# Reshaping a nanobody against a fungal TUDOR domain

The surface this nanobody covers is a patch of short strands and a glycine-rich loop, acidic at one end and hydrophobic at the other. It belongs to the hypervirulence associated protein TUDOR domain-containing protein from Mucoromycota, and the sequence here may be just one domain. Every structure and binding outcome below comes from computation, with nothing measured experimentally.

Target: MPVGKNDIKLGDRVEYHPIGGAPQLSTGVVEEILTETRAAGDTGVIVQASEEEPRIVIKNDNTGKASAYKLTNIEKKL

Starting nanobody: QVQLQESGGGLVQAGGSLRLSCAASGYDSPIIFMGWYRQAPGKEREFVAAINSRGQIAYADSVKGRFTISRDNAKNTVYLQMNSLKPEDTAVYYCAALTRRSPRELYWGQGTQVTVSS

Numbering runs sequentially along each chain and follows no antibody scheme.

At the start, the binder's CDR2 loop lies along target residues Thr43 to Ile46, while CDR3 meets Glu31, Glu32 and Arg38. From the framework, Tyr37 and Phe47 contact the target's Thr37, and Arg45 forms a salt bridge with its Glu36. Each mutant is compared with the working design, the best sequence so far. Substitutions are always in the binder, and the residues they contact are the target's.

## S102W

Ser102, in CDR3, has no steady contact with the target. With tryptophan here, the mutant comes out ahead in the prediction and becomes the working design.

Trp102 packs against Glu31 and Glu32, and its broad ring probably helps by covering surface that serine cannot reach. Binder Arg104 gives up its salt bridges to those glutamates and hydrogen-bonds to the Gly41 backbone, while binder Leu98 gains packing on Arg38.

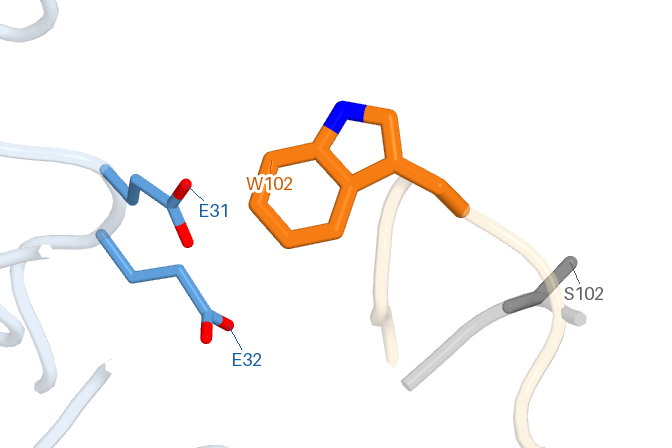
S102W beside target Glu31 and Glu32, with the old binder overlaid on the new pose, the old side chain gray, the new one orange and target residues blue. These views use one predicted model apiece and draw its polar contacts as dashes; some don't hold up in repeat predictions, and the text doesn't count them.

## L98A and W102S

In CDR3, Leu98 packs on Arg38 and Ala39, and Trp102 covers the two glutamates. Shrinking both weakens the modelled interaction.

Neither small replacement keeps a steady contact, and binder Ala58 and Arg104 lose their contacts with Ile46 and Gly41, respectively. Lost packing is the likely cost.

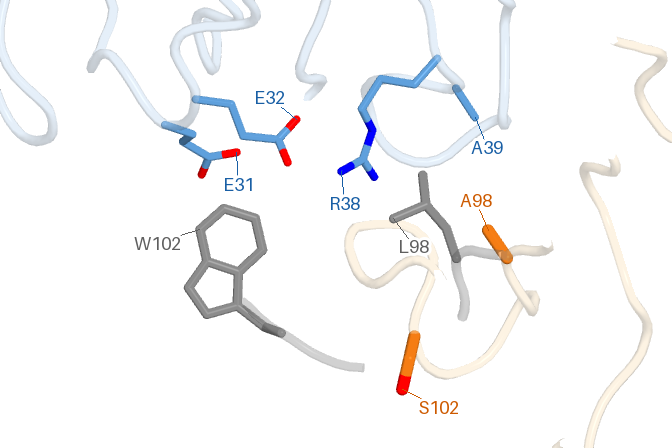
L98A and W102S with target Glu31, Glu32, Arg38 and Ala39.

## N52Y and R104V

Asn52 of CDR2 hydrogen-bonds to the Gly44 backbone and packs on Ile46. Arg104 of CDR3 bonds through its own backbone to Arg38 and also reaches Gly41. This mutant falls far behind in the prediction.

No reliable binding arrangement emerges. Tyrosine may be too large for asparagine's place, and valine has no side-chain hydrogen-bond donor, but either could be responsible.

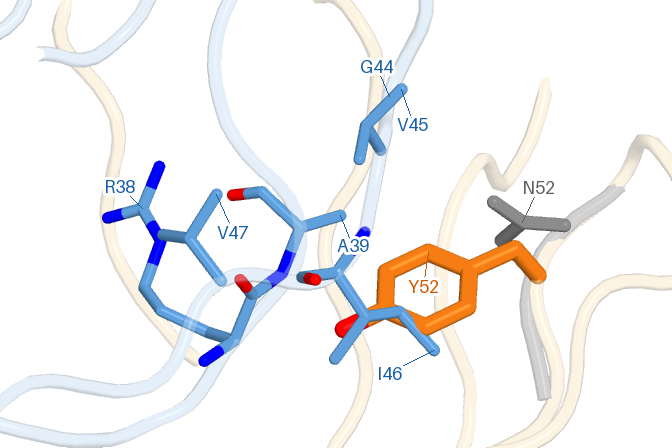
N52Y overlaid on the earlier design's pose, near target Arg38, Ala39 and Gly44 to Val47.

## F33L, A50G and N52D

Phe33 of CDR1 rests on Arg38, Ala39 and Ile46. In CDR2, Ala50 grazes Ile46 and Asn52 bonds to Gly44. The modelled interaction becomes much weaker.

The complex cannot be placed with confidence. Aspartate lacks asparagine's amide donor, which may matter beside the target backbone, although the other substitutions could also contribute.

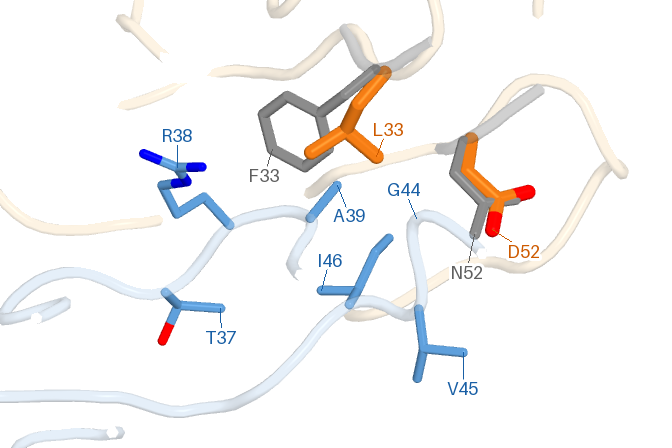
F33L and N52D overlaid on the earlier design's pose, near target Thr37 to Ala39 and Gly44 to Ile46.

## R104Q and L106Y

Both positions are in CDR3, where Arg104 bonds to Arg38 and Gly41, and Leu106 packs on Arg38. The prediction puts this pair far behind.

The binder's position becomes uncertain. Glutamine is shorter than arginine and uncharged, so it may suit this acidic region poorly.

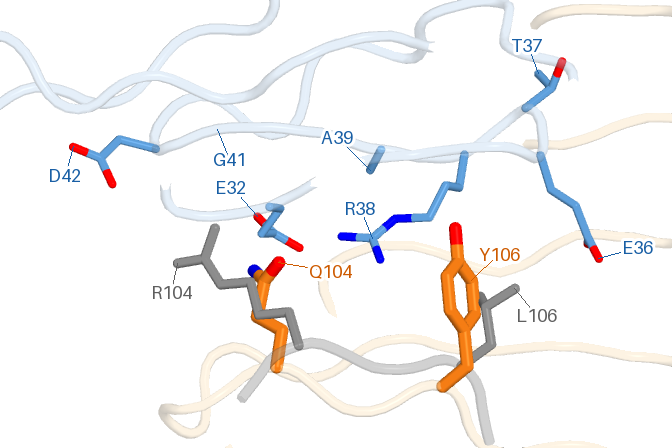
R104Q and L106Y overlaid on the earlier design's pose, near target Glu32, Glu36 to Ala39, Gly41 and Asp42.

## L106Y

Here only Leu106, which packs on Arg38, is replaced. The mutant comes out behind in the prediction.

Tyr106 still packs on Arg38, but binder Leu98 loses Ala39, suggesting that the ring disturbs neighbouring packing. The setback is milder than with R104Q included, so that substitution appears to add its own cost.

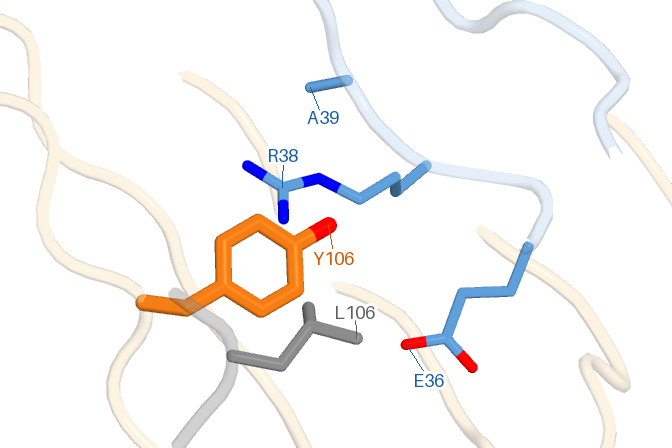
L106Y beside target Glu36, Arg38 and Ala39.

## N52I, W102Y and R104A

Asn52 bonds to Gly44, Trp102 covers Glu31 and Glu32, and Arg104 bonds to Arg38 and Gly41. Replacing all three greatly weakens the modelled interaction.

There is no dependable complex to inspect. Isoleucine and alanine cannot form side-chain hydrogen bonds, and tyrosine offers a smaller ring, so several losses may combine.

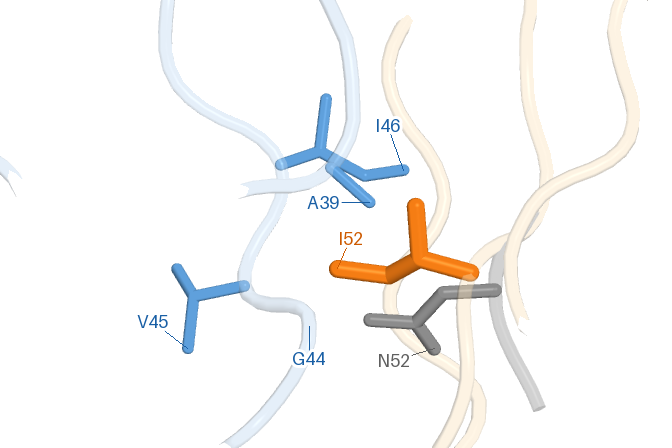
N52I overlaid on the earlier design's pose, near target Ala39 and Gly44 to Ile46.

## I51L and L106Y

Ile51 of CDR2 only brushes Ile46, while Leu106 packs on Arg38. The mutant lands far behind in the prediction.

It finds no convincing placement, whereas L106Y alone does, which implicates I51L. Position 51 usually faces a nanobody's core, so altered branching might shift CDR2.

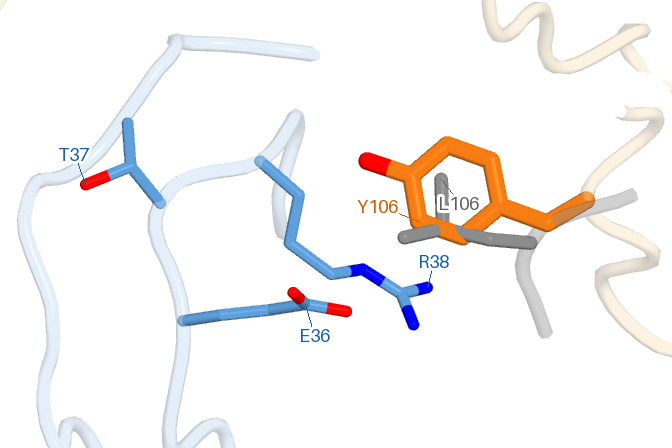
L106Y with target Glu36, Thr37 and Arg38.

## Q56Y and R104Q

Gln56 of CDR2 packs on Ile46 and hydrogen-bonds to its backbone, while Arg104 engages Arg38 and Gly41. The modelled interaction weakens sharply.

Again the docking is uncertain. Tyrosine may not reproduce glutamine's backbone bond, but R104Q is already suspect and could account for the result.

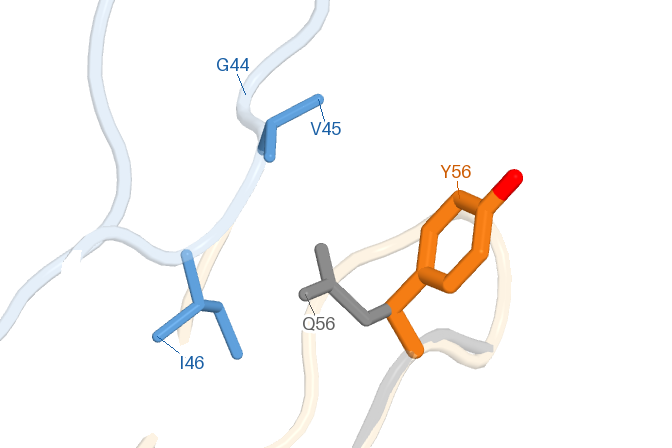
Q56Y overlaid on the earlier design's pose, near target Gly44, Val45 and Ile46.

## L98F

Leu98 lies against Arg38 and Ala39. With phenylalanine in its place, the mutant comes out far behind in the prediction.

No trustworthy pose results. Crowding is a plausible cause, since binder Phe33 already packs on the same target residues.

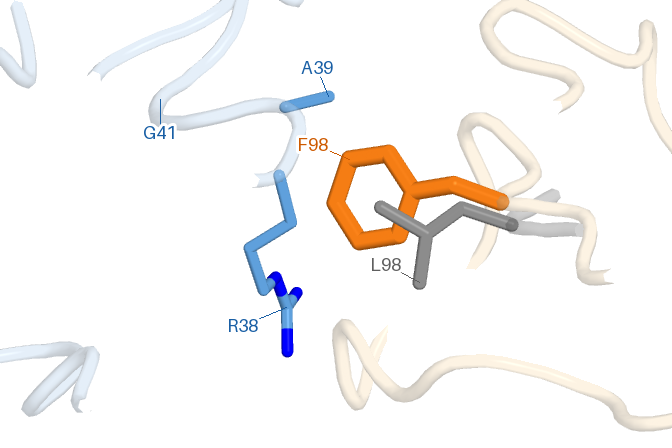
L98F near target Arg38, Ala39 and Gly41.

## F33A and L98F

Phe33 and Leu98 share Arg38 and Ala39, and Phe33 also reaches Ile46. Changing both strengthens the modelled interaction, and this mutant becomes the working design.

Ala33 touches the target only lightly, while Phe98 packs on Ala39, Ala40 and Gly44. Binder Ala50 now packs on Ile46. Arg104 trades its Gly41 hydrogen bond for salt bridges to Glu31 and Asp42, and Trp102 loses Glu32.

F33A thus turns an unfavourable substitution into part of a favourable pair. The likely explanation is that the site has room for one ring, which lies well against the small loop residues when supplied from position 98.

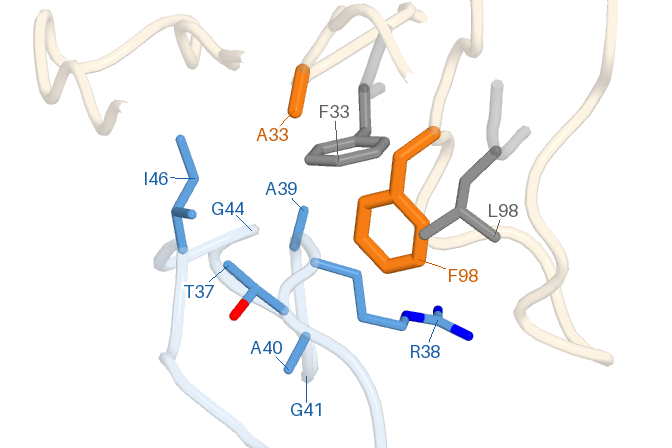
L98F and F33A with target Thr37 to Gly41, Gly44 and Ile46.

## R54G, A58L and E105P

In CDR2, Arg54 skims Thr43 and Val45, and Ala58 packs on Ile46. Glu105 of CDR3 has no steady partner. The mutant moves ahead in the prediction, and all three substitutions enter the working design.

Leu58 spans Ile46 and Gln48, Gly54 makes no lasting contact, and Pro105 grazes Arg38. Binder Arg104 gains packing on Glu32. Added hydrophobic coverage, a stiffer CDR3 and the removal of a negative charge near an acidic surface could each help, but their effects cannot be separated.

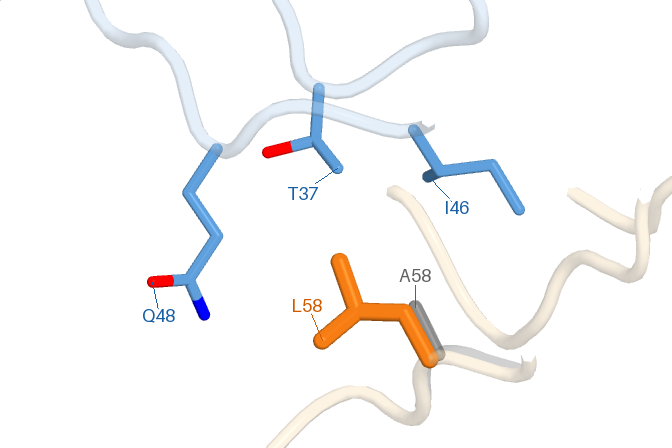
A58L with target Thr37, Ile46 and Gln48.

## I51Y and L106A

Ile51 makes only glancing contact with Ile46, and Leu106 rests on Arg38. The modelled interaction is much weaker after these substitutions.

Tyr51 remains marginal, and Ala106 hardly reaches Arg38. Elsewhere in the binder, Phe98 loses Ala40 and Gly44, and Arg100 loses its hydrogen bond to the Asp42 backbone. Either substitution may unsettle the way CDR3 sits on the target loop.

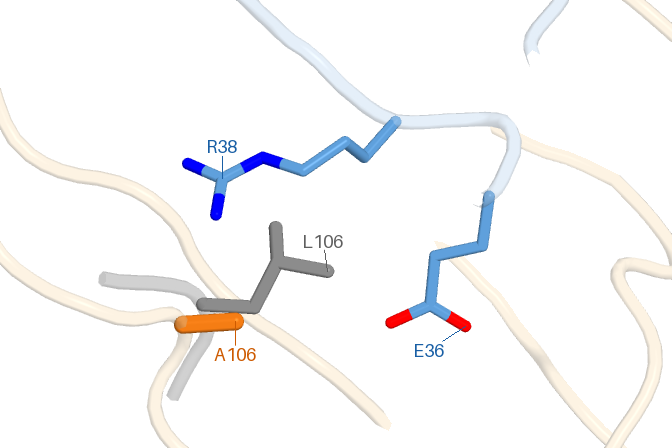
L106A with target Glu36 and Arg38.

## R104L and P105Q

Arg104 now forms salt bridges with Glu31, Glu32 and Asp42, packs on Glu32 and Gly41, and keeps its backbone bond to Arg38. Pro105 brushes Arg38. This mutant falls behind in the prediction.

Leu104 packs on Ala39 and Ala40 instead, and Gln105 has no steady contact. Binder Phe98 loses Ala40 and Gly44, and Leu106 loses Arg38. The new hydrophobic contact apparently cannot repay the lost charge pairing and packing.

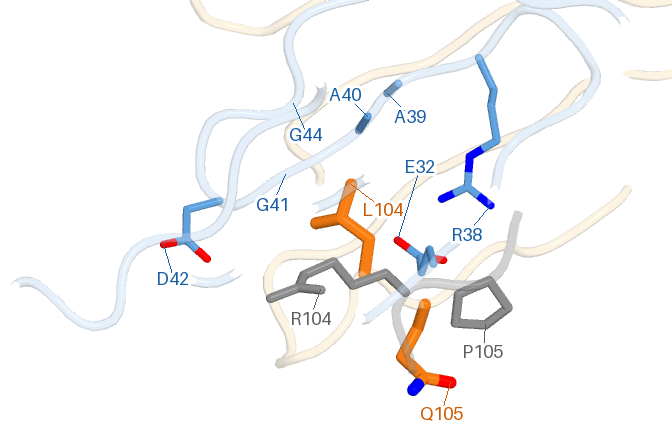
R104L and P105Q with target Glu32, Arg38 to Asp42 and Gly44.

## F98L and R104K

Phe98 covers Arg38, Ala39, Ala40 and Gly44, while Arg104 bridges the acidic residues. The prediction leaves this mutant far behind.

Leu98 holds only Ala39 and Ala40. Lys104 keeps the Asp42 salt bridge and the backbone bond to Arg38 but misses both glutamates, and binder Arg100 loses its Asp42 bond. These seemingly conservative substitutions may lack the breadth of a phenyl ring and a guanidinium group.

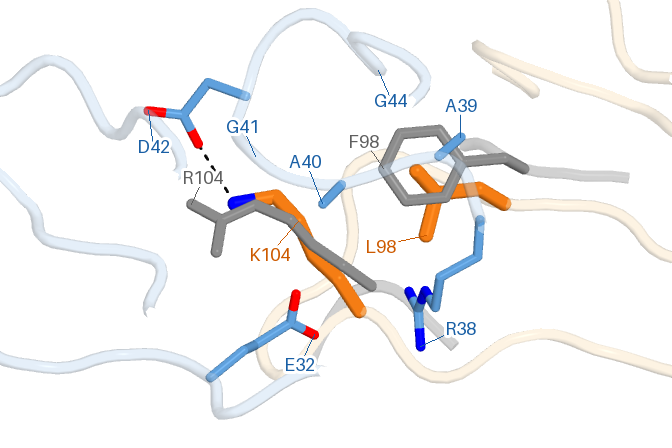
R104K and F98L with target Glu32, Arg38 to Asp42 and Gly44.

## F98P and L106Y

Phe98 lies across the target loop, and Leu106 sits against Arg38. Replacing them makes the modelled interaction far weaker.

Pro98 only grazes Arg38 and Ala39. Tyr106 keeps Arg38 and bonds to the Ala39 backbone, and binder Trp102 bonds to the Glu31 backbone. However, Arg100 loses its Asp42 bond and Arg104 its Glu32 salt bridge. The new hydrogen bonds seem insufficient to offset these losses and the missing ring.

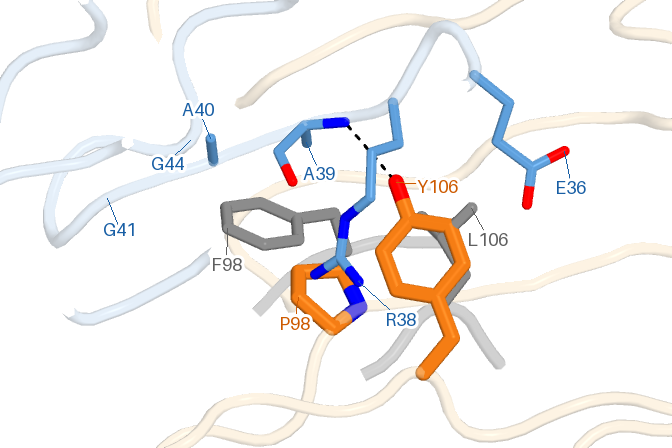
F98P and L106Y with target Glu36, Arg38 to Gly41 and Gly44.

## L58A, F98G and R104A

Leu58 covers Ile46 and Gln48, Phe98 covers the loop, and Arg104 pairs with the acidic residues. Truncating all three sends the mutant far behind in the prediction.

No credible complex forms in the model, probably because packing and charge pairing disappear together.

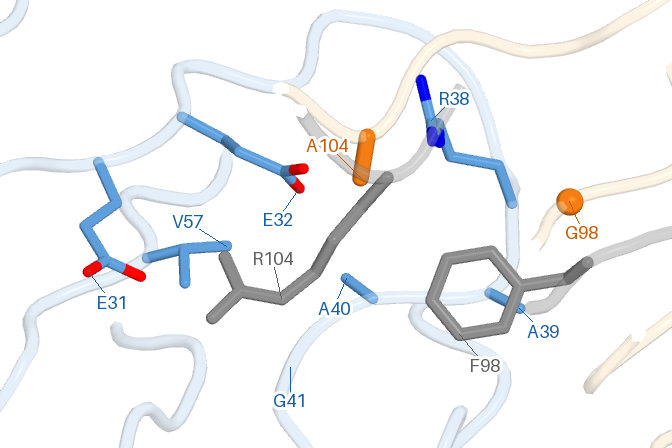
R104A and F98G with target Glu31, Glu32, Arg38 to Gly41 and Val57.

## I32V, F98Y and R104N

Ile32 of CDR1 packs on Gly44 alongside Phe98, and Arg104 supplies the salt bridges. The modelled interaction loses much of its strength.

Val32 shifts to Thr43. Tyr98 keeps most of the ring's packing and bonds to the Gly41 backbone, while binder Arg100 exchanges its hydrogen bond to the Asp42 backbone for a salt bridge. Asn104 has no steady contact, making it the likeliest, though unproven, cause.

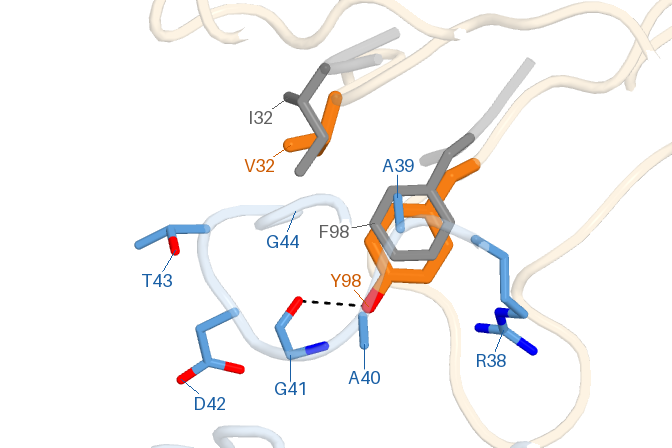
F98Y and I32V with target Arg38 through Gly44.

## Q56E, P103D and L106I

Gln56 bonds to and packs on Ile46, Pro103 of CDR3 skims Glu32, and Leu106 rests on Arg38. This combination comes out far behind in the prediction.

Glu56 loses the backbone bond, as might be expected without an amide donor. Asp103 puts a negative charge near Glu32, possibly causing repulsion, while Ile106 retains Arg38. Binder Asn52 shifts its packing from Ile46 to Gly44, and Phe98 loses Ala40 and Gly44.

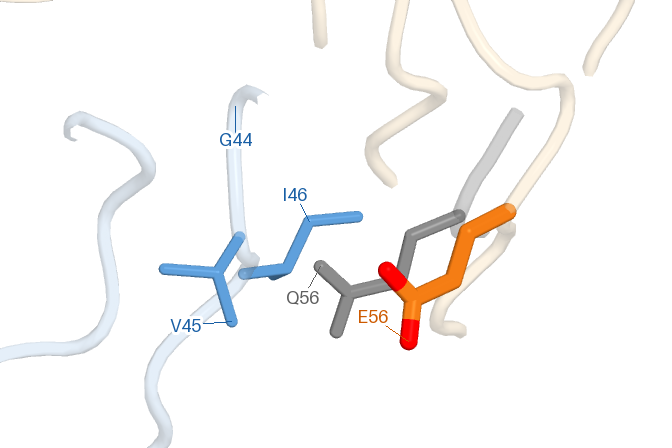
Q56E beside target Gly44, Val45 and Ile46.

## The resulting design

The best design carries F33A, R54G, A58L, L98F, S102W and E105P. It comes out far ahead of the starting nanobody in the prediction, with a confidently modelled interface.

Final nanobody: QVQLQESGGGLVQAGGSLRLSCAASGYDSPIIAMGWYRQAPGKEREFVAAINSGGQILYADSVKGRFTISRDNAKNTVYLQMNSLKPEDTAVYYCAAFTRRWPRPLYWGQGTQVTVSS

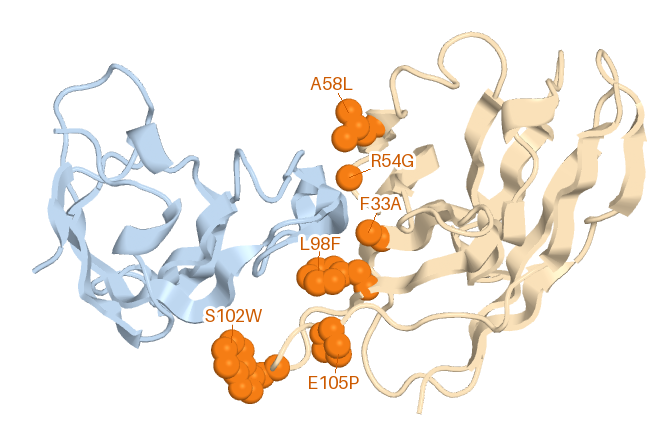
The whole final complex, with the target pale blue, the binder pale orange and side chains that differ from the start shown as orange spheres.

## What this target wants from a binder

Over the target's Arg38 to Gly44 segment, the predictions favor phenylalanine at binder position 98, with room made by alanine at 33. Binder Ile32 and Arg100 support this contact at Gly44 and Asp42, and leucine at 106 packs on Arg38.

At the acidic residues, they favor tryptophan at 102 against Glu31 and arginine at 104 reaching Glu31, Glu32 and Asp42. Every mutant replacing Arg104 falls behind, although each also carries other substitutions.

Around the target's Ile46, the preferred design combines hydrophobic packing from Ala50 and Leu58 with the amides of Asn52 and Gln56, which bond to the target backbone. Framework residues Tyr37, Arg45 and Phe47 hold the target's Glu36 and Thr37 and are never varied.

The predictions argue against phenylalanines at both 33 and 98, and against tyrosine at 106. With less certainty, because these substitutions come in combinations, they also discourage replacing Ile51, removing the amides at 52 and 56, or placing an acidic side chain at 103 beside the target's glutamates.